# An antibody interface on ribonuclease P protein component 4

The chosen site on ribonuclease P protein component 4, a TACK group protein, posed a mixed chemical problem. Nonpolar side chains and exposed backbone lay among arginines and lysines, so a binder had to cover hydrophobic surface while accommodating nearby charge.

The target sequence was: MRELARERIDILFNMAVKVYPHNKELARRYVFLAFKIAMRARIRIPRRWRWRYCKKCFSPMIPGVNALVRIKPKGESYIVIHCLDCGNIYRIPLKRRDRGR

The starting antibody Fv was: VH: EVKLDETGGGLVQPGRPMKLSCVASGFTFLPYLFNWVRQSPEKGLEWVAQIIKITDSIETYYSDSVKGRFTISRDDSKSSVYLQMNNLRVEDMGIYYCTGIHGGDLYWGQGTSVTVSS VL: DVVMTQTPLSLPVSLGDQASISCRSSQSLQFSEGDNLLRWYLQKPGQSPKVLIYKASYRVSGVPDRFSGSGSGTDFTLKISRVEAEDLGVYFCSQDFYSSITFGGGTKLEIK

Structure prediction before any mutation:
């Protein structure tokens, strides 16, 4: 069921973050399994986890630890996340409401 | 054993150049992010420069106090990071540390001393 | 640049005392709820700095649980519940959330 799949995904992500300092390979396996469960259940990864794993290497991205997170304020501000385990980069636009569009 | 080793410090006259090296050893893969951080009694810890490897690209960043005078670079085939310091000033003196992040752990070298004096 | 202000500059203690060190940033370090991008370091005499705390409150593996970090936004605190001789040295806070990395001025933890 889709609700059971979401619960399993949350458990796996929480386990991945907890185990990462001790076993990085196991942390990646937990994240990859959560990704496979989402695909098999035809659901999206819950929004609370969307930018908390690397889609390239499947490491959990832990801000200030193995993920460098920076805010880029210029025109349309965005957040940059660097996965320091594989070098991949993610750019996340911040929401804009100044023009009402 | 995982280790960052800085070399190249010493005595230099104001206005002259100096090049620091940092050799990384014992890592399962070379860190994607390195920094140079310096320490002096007057200013404490001060970030100098950063180099980040992204896919096949390299990004570099500098503190305002060193922009245009200092250049950070890396040579992954030699497991090395460099800091080319041109037009050195007395305010640049201190202990220079190489830092890197690998597997979520932040590593610091032992530091190399830079003295800028006439 | 984001200015990091530490107090006190010097903190004399007796062994077994509780110690408390403050760090204030000129800009919010909160990325999201529960993610405040502040590190605490200890530099022992003759050594390079070592990380104790990341994300304001999370201990690095191997750091004793007598160290605790707290705070959010702009105001942060490091507490040592019972100071031991190995805890002596200079403590620094830092941020790397904005375009430049900045450090606090340091707090020297020393005996009496």
């Amino acid at each position: 069921m889709r609700e059971l799949a979401r619960e399993r995904i949350d458990i796996l992500f929480n386990m991945a973050v907890k185990v990462y300092p001790h076993n990085k390979e196991l942390a990646r396996r937990y994240v990859f399994l959560a990704f496979k469960i989402a695909m098999r259940a035809r659901i999206r990864i819950p929004r609370r986890w969307r930018w908390r794993y690397c889609k390239k290497c499947f490491s959990p991205m832990i801000p200030g630890v193995n993920a460098l997170v920076r805010i880029k304020p210029k025109g349309e501000s965005y957040i940059v996340i660097h996965c320091l385990d594989c070098g991949n980069i993610y750019r996340i636009p911040l929401k804009r409401r100044d023009r009402g569009r | 054993e995982v280790k960052l080793d800085e070399t190249g410090g010493g005595l230099v006259q104001p206005g002259r150049p100096m090049k620091l090296s940092c050799v990384a050893s014992g890592f399962t893969f070379l860190p994607y992010l390195f920094n140079w951080v310096r320490q002096s009694p007057e200013k404490g810890l001060e970030w100098v420069a950063q180099i980040i490897k992204i896919t096949d690209s390299i990004e570099t960043y500098y503190s305002d106090s060193v922009k245009g005078r200092f250049t950070i670079s890396r040579d992954d085939s030699k497991s090395s990071v460099y800091l080319q310091m041109n037009n050195l000033r007395v305010e640049d003196m201190g202990i220079y540390y190489c830092t890197g992040i690998h597997g979520g752990d932040l590593y610091w070298g032992q530091g190399t001393s830079v003295t800028v004096s006439s | 640049d984001v200015v990091m202000t530490q107090t006190p500059l010097s903190l004399p203690v007796s062994l077994g005392d509780q110690a408390s060190i403050s760090c204030r940033s000129s800009q919010s370090l909160q990325f999201s709820e529960g993610d405040n991008l502040l590190r605490w370091y200890l530099q022992k005499p003759g050594q390079s700095p070592k990380v104790l705390i990341y994300k304001a409150s999370y201990r690095v593996s191997g750091v004793p649980d007598r160290f605790s970090g707290s705070g959010s936004g702009t105001d942060f605190t490091l507490k040592i519940s019972r100071v031991e001789a190995e805890d002596l040295g200079v403590y620094f806070c830092s941020q790397d959330f904005y375009s430049s990395i900045t450090f606090g001025g340091g707090t020297k933890l020393e005996i009496k």

Residues are numbered sequentially along each chain, not by an antibody convention, and antibody residues are marked heavy or light. All structures and outcomes were computed, and none was measured experimentally. Each design was built on the current lead, initially the starting Fv, and compared with it.

## Light CDR3 and the heavy-chain loops

The first design combined heavy S57->G with light I101->V. The serine had no steady target contact, and the isoleucine only grazed target R70. This variant was expected to bind more tightly, and it became the current lead. Neither new residue held a steady contact, but heavy L33 gained target L68 while heavy I54 lost target I89. The smaller side chains may have let the loops settle differently, although the contacts gave no clear explanation.

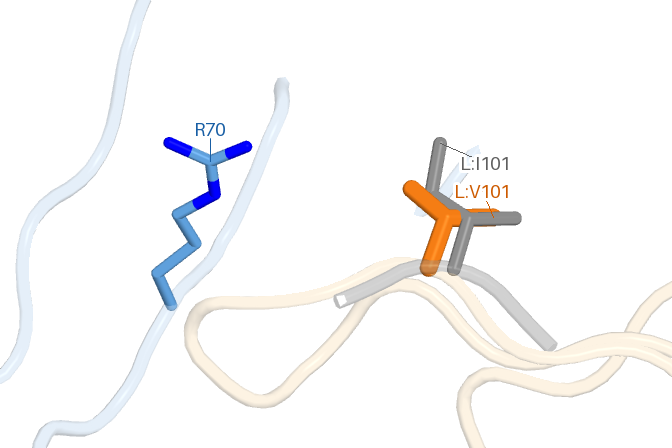
Light I101->V near target R70, with the old side chain in gray, the new one in orange and target residues in blue. The close-ups each come from a single predicted structure, whose polar contacts are dashed; the discussion ignores those that don't recur across predictions.

Heavy I101->L was paired with light D96->W, at positions that rested against target L84 and L68, respectively. With these substitutions, the target was predicted to find the antibody a far looser partner. Both new residues kept those contacts, but light F97 lost its packing on target R70. The bulky indole may have crowded its neighbour, though the leucine could also have contributed.

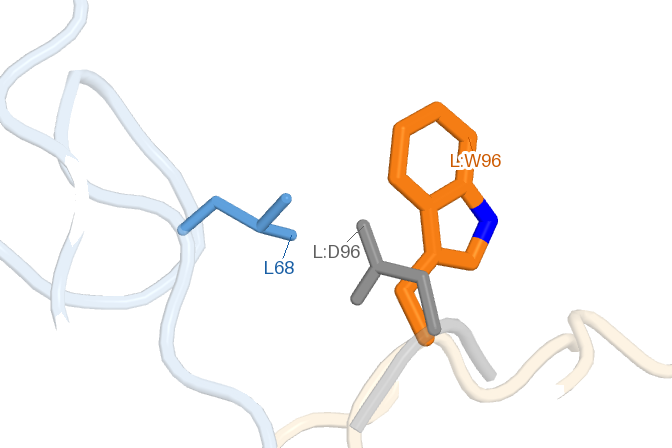
Light D96->W beside target L68.

Heavy F29->Y and light D96->S replaced residues that lay against target D85 and L68, respectively. Relative to the current lead, they made an equivalent predicted binder and were not kept. The tyrosine added a hydrogen bond to D85, while the serine only brushed target L68, V69 and R70. The aspartate's charge therefore seemed dispensable.

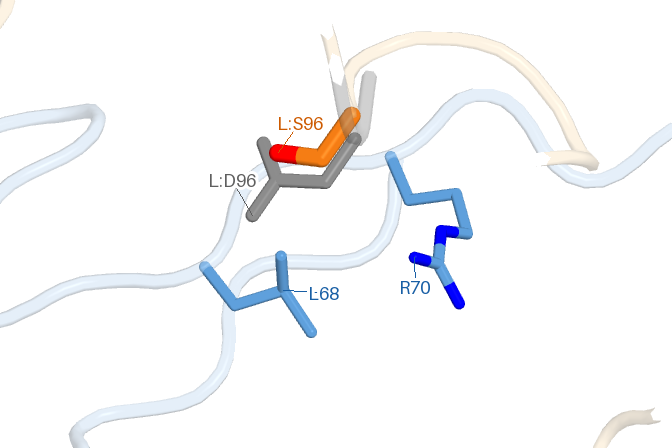
Light D96->S with target L68 and R70.

## Heavy CDR1 and the surrounding loops

The next design carried heavy L33->R and heavy G104->H. The leucine had packed against target L68 and L84, and the glycine backbone had hydrogen-bonded to target Y20. The result was a far looser binder in the model. The antibody adopted a different pose, with the arginine bonding to the backbone of target G64 and the histidine lying against target V17. Charge in a nonpolar patch, or bulk in place of glycine, could have disfavored the original fit.

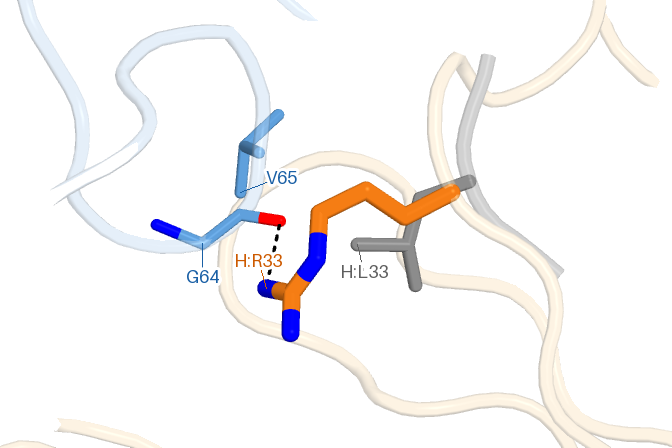
Heavy L33->R near target G64 and V65, with the old binder laid onto the new pose.

Heavy Y32->I was examined with light D96->W. The tyrosine had covered target D85, C86 and G87 and bonded to the C86 backbone, while the aspartate touched target L68. Predicted binding was diminished. The isoleucine met target L84, C86 and G87 without that bond, and heavy L33 lost L68. The tryptophan stayed on L68, and light F97 again lost target R70, strengthening the suspicion of crowding.

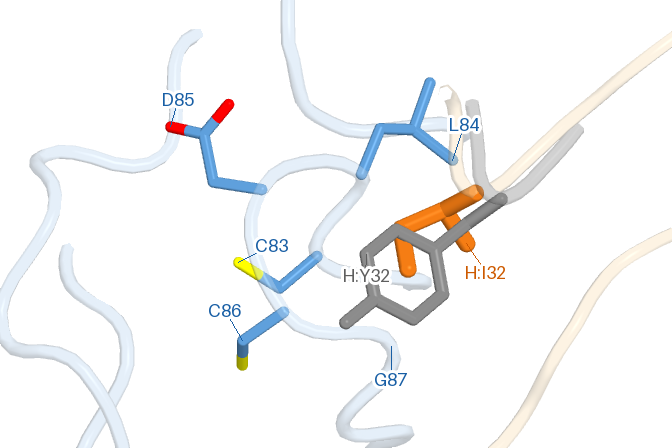
Heavy Y32->I against the target segment from C83 to G87.

Heavy I54->N was combined with heavy L106->E. The isoleucine had only skimmed target H82 and G87, and the leucine had no steady contact. One would expect this variant, on the modelling, to bind more tightly, and it became the current lead. The asparagine packed against target I89, and heavy D56 gained a salt bridge to target R91. The glutamate made no steady contact. A better-seated CDR2 or added negative charge facing a basic target might have helped, but the substitutions were not separated.

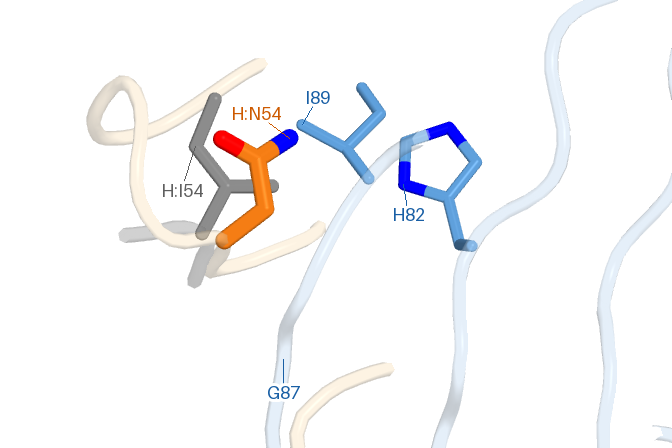
Heavy I54->N with target H82, G87 and I89.

Heavy G103->N and light Y54->G altered a glycine whose backbone bonded to target K24 and a framework tyrosine resting on target V65. The target was predicted to find this antibody an essentially unchanged partner, so the current lead stood. The asparagine made backbone bonds to target Y20 and K24 and a further bond to R28. The new glycine hardly reached the target, but light Y58 gained target V17, P21 and I62. Gains and losses may have balanced.

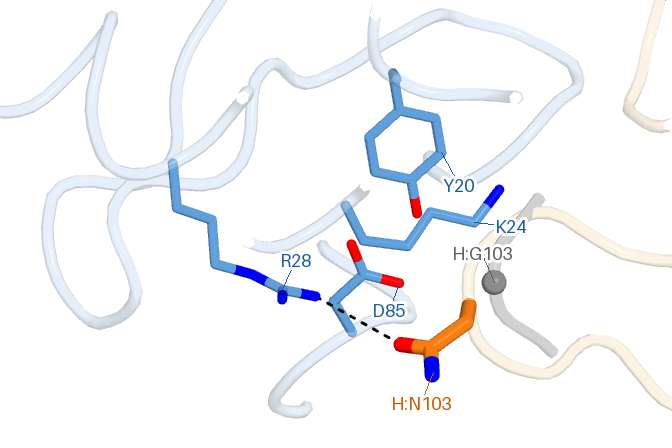
Heavy G103->N with target Y20, K24, R28 and D85.

Heavy Y32->D, at the residue covering target D85 to G87, was paired with light R39->Y, at a residue bonded to the backbone of target G64. Together they made a far poorer predicted binder. No reliable pose emerged, so new contacts could not be assigned. An aspartate might have been repelled by D85, or the rigid tyrosine might have fitted poorly near G64.

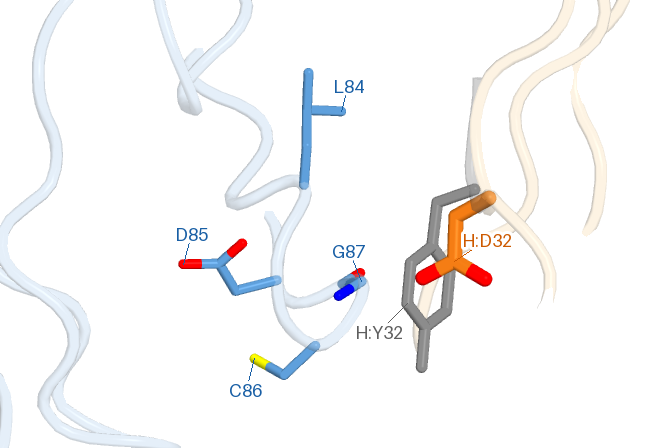
Heavy Y32->D near target L84 to G87, with the variant laid onto the earlier design's pose.

## The nonpolar contacts of both chains

Light R39->K was evaluated with light F97->I. The arginine had bonded to target G64, and the phenylalanine had packed along target V69, R70 and I71, sharing a backbone hydrogen bond with I71. The resulting antibody was predicted to bind about as tightly as the current lead, which was retained. The lysine scarcely touched G64, while the isoleucine kept both packing and backbone pairing with I71. That pairing perhaps mattered more than the ring.

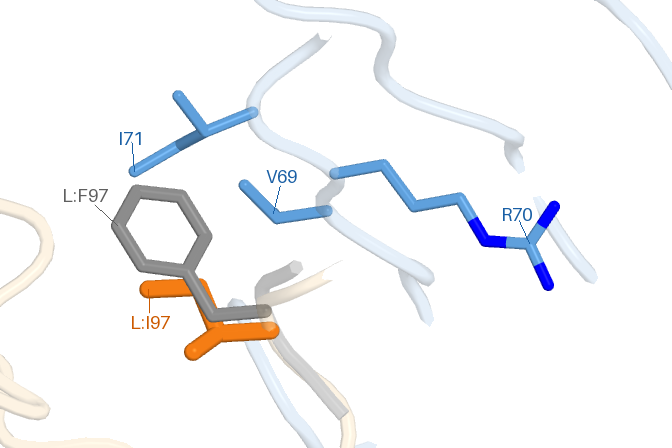
Light F97->I along target V69, R70 and I71.

Heavy D56->K and light L37->M replaced the salt-bridge partner of target R91 and a leucine resting on target P63 and V69. Computed binding was largely unaffected, and neither was adopted. The lysine lay against target I89, and the methionine kept P63. The salt bridge thus seemed to contribute little.

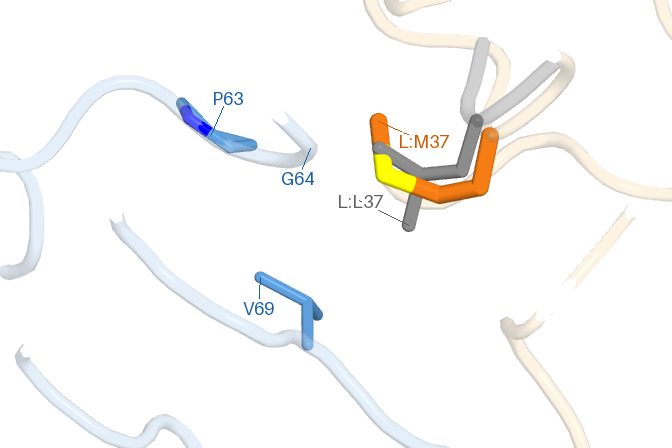
Light L37->M with target P63, G64 and V69.

Heavy Y32->F and heavy L33->M changed the residues covering target D85 to G87 and target L68 and L84, respectively. This variant was expected to bind about as tightly as the current lead, and was not carried forward. All of that packing survived, but the bond to the target C86 backbone disappeared. The ring, rather than its hydroxyl, appeared to be the useful feature.

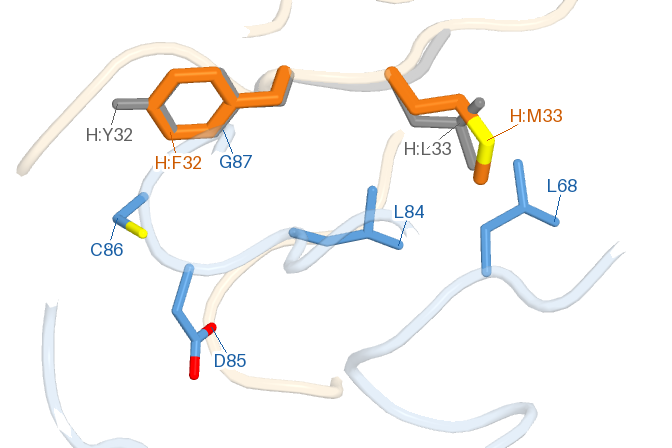
Heavy Y32->F and heavy L33->M with target L68 and L84 to G87.

## Heavy CDR2, the CDR3 loops and the rim

Heavy N54->L was combined with light V101->D. The asparagine had packed against target I89, and the valine had grazed target R70. The target was predicted to find this antibody a looser partner. The aspartate formed a salt bridge with R70, but the leucine only skimmed target H82 and G87. Heavy Y32, heavy D56 and light Y98 lost their bonds to target C86, R91 and R70, respectively. The new ion pair apparently could not offset these disturbances.

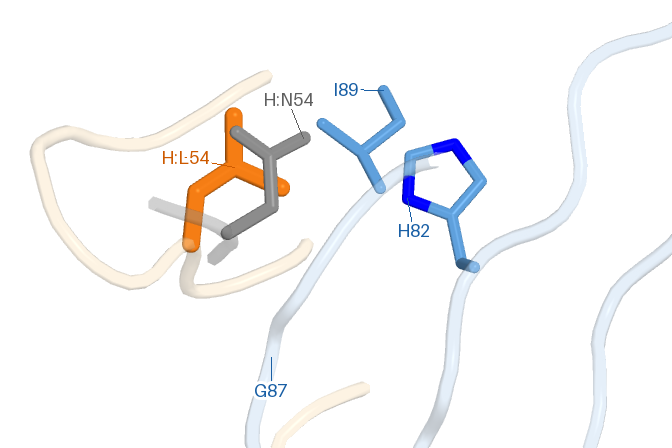
Heavy N54->L with target H82, G87 and I89.

Heavy N54->K and heavy G104->P replaced the residue touching target I89 and the glycine bonded to target Y20. Relative to the current lead, they made a poorer predicted binder. The lysine kept I89 but approached the like charge of target R91, and the heavy D56 salt bridge was lost. The proline packed on target Y20 and P21 without the backbone bond. Proline lacks an amide hydrogen and restricts the backbone, which may have mattered, though the lysine could have shared responsibility.

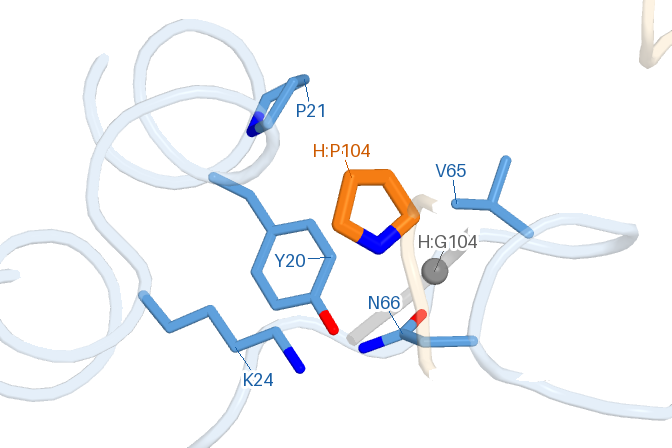
Heavy G104->P with target Y20, P21, K24, V65 and N66.

Heavy G103->L was evaluated with light D96->N, at positions whose backbones bonded to target K24 and R70, respectively. The modelled result was about as tight a binder as the current lead, which remained in place. The leucine packed on K24 and made backbone bonds to it and to target Y20, while the asparagine only brushed target L68 to R70. Backbone bonding plausibly explained why heavy position 103 accepted such different side chains.

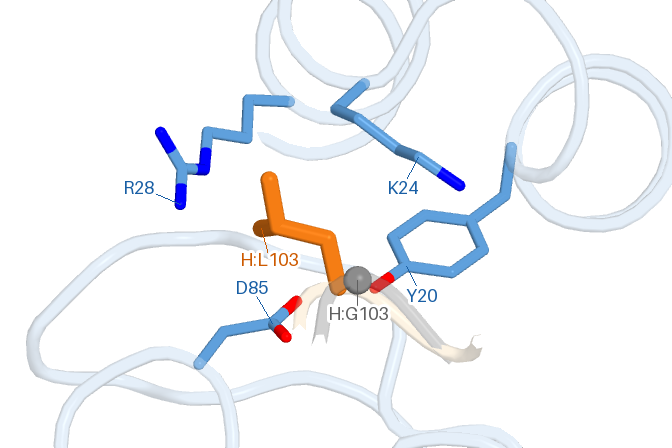
Heavy G103->L with target Y20, K24, R28 and D85.

Heavy Q50->W and light Y54->S removed a hydrogen-bond partner of target R70 and the ring on target V65. Predicted binding was little affected, and the pair was set aside. The tryptophan packed against R70, which gained a salt bridge from heavy E59 but lost its bond to light Y98. The serine hardly touched the target, again suggesting that this tyrosine was expendable.

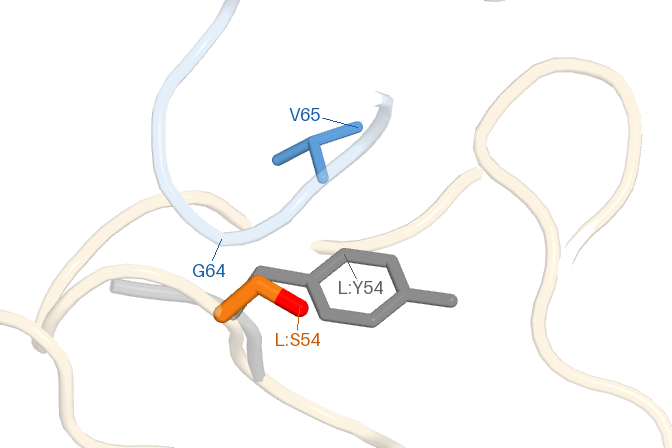
Light Y54->S beside target G64 and V65.

Heavy N54->K and heavy D56->K changed the residues contacting target I89 and R91, respectively. One would expect this variant to bind about as tightly as the current lead, according to the model. Heavy K54 packed on target H82, close to the like charge of R91, and heavy K56 had no steady contact. Tolerance of these lysines suggested that proline had been the main liability in the earlier pairing.

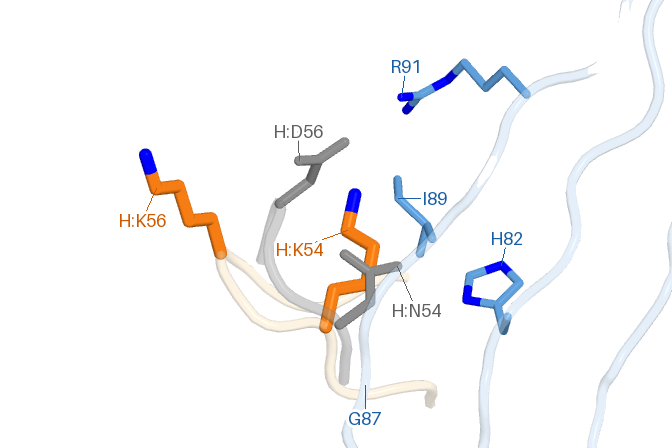
Heavy N54->K and heavy D56->K with target H82, G87, I89 and R91.

## What the site asked of a binder

The best design carried heavy I54->N, S57->G and L106->E with light I101->V. It was predicted to bind far better than the starting Fv, with a confidently modelled interface.

Its sequence was: VH: EVKLDETGGGLVQPGRPMKLSCVASGFTFLPYLFNWVRQSPEKGLEWVAQIIKNTDGIETYYSDSVKGRFTISRDDSKSSVYLQMNNLRVEDMGIYYCTGIHGGDEYWGQGTSVTVSS VL: DVVMTQTPLSLPVSLGDQASISCRSSQSLQFSEGDNLLRWYLQKPGQSPKVLIYKASYRVSGVPDRFSGSGSGTDFTLKISRVEAEDLGVYFCSQDFYSSVTFGGGTKLEIK

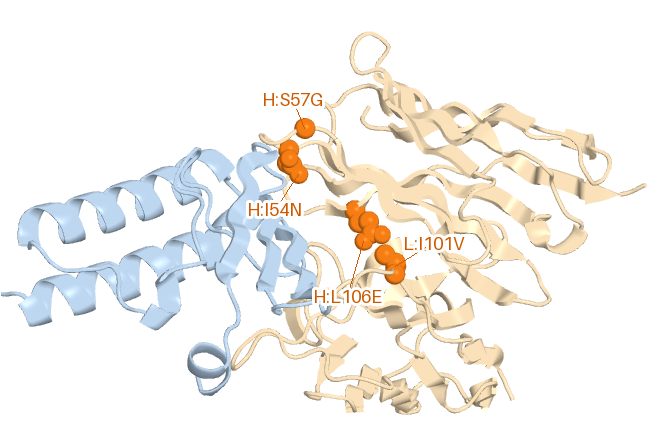
The whole final complex, with the target in pale blue, the binder in pale orange and side chains differing from the start as orange spheres.

The predictions favored an aromatic ring at heavy 32 over target D85 to G87, and leucine or methionine at heavy 33 against target L68 and L84. On the light chain, they favored nonpolar residues at 37, on target P63, and at 97, whose backbone paired with target I71. Glycine at heavy 104, bonded to target Y20, was best left alone, and small polar residues suited light 96. Light F31 on target P63, V69 and I79, and light S32 and D35 at target R52, also carried the interface but were never varied.

Heavy 56, heavy 103 and light 54 were permissive, and an extra hydrogen bond or salt bridge did not guarantee a predicted gain. The substitutions to avoid, each seen only alongside another, were chiefly tryptophan at light 96, tyrosine at light 39, loss of the ring at heavy 32, arginine at heavy 33, and histidine or proline at heavy 104.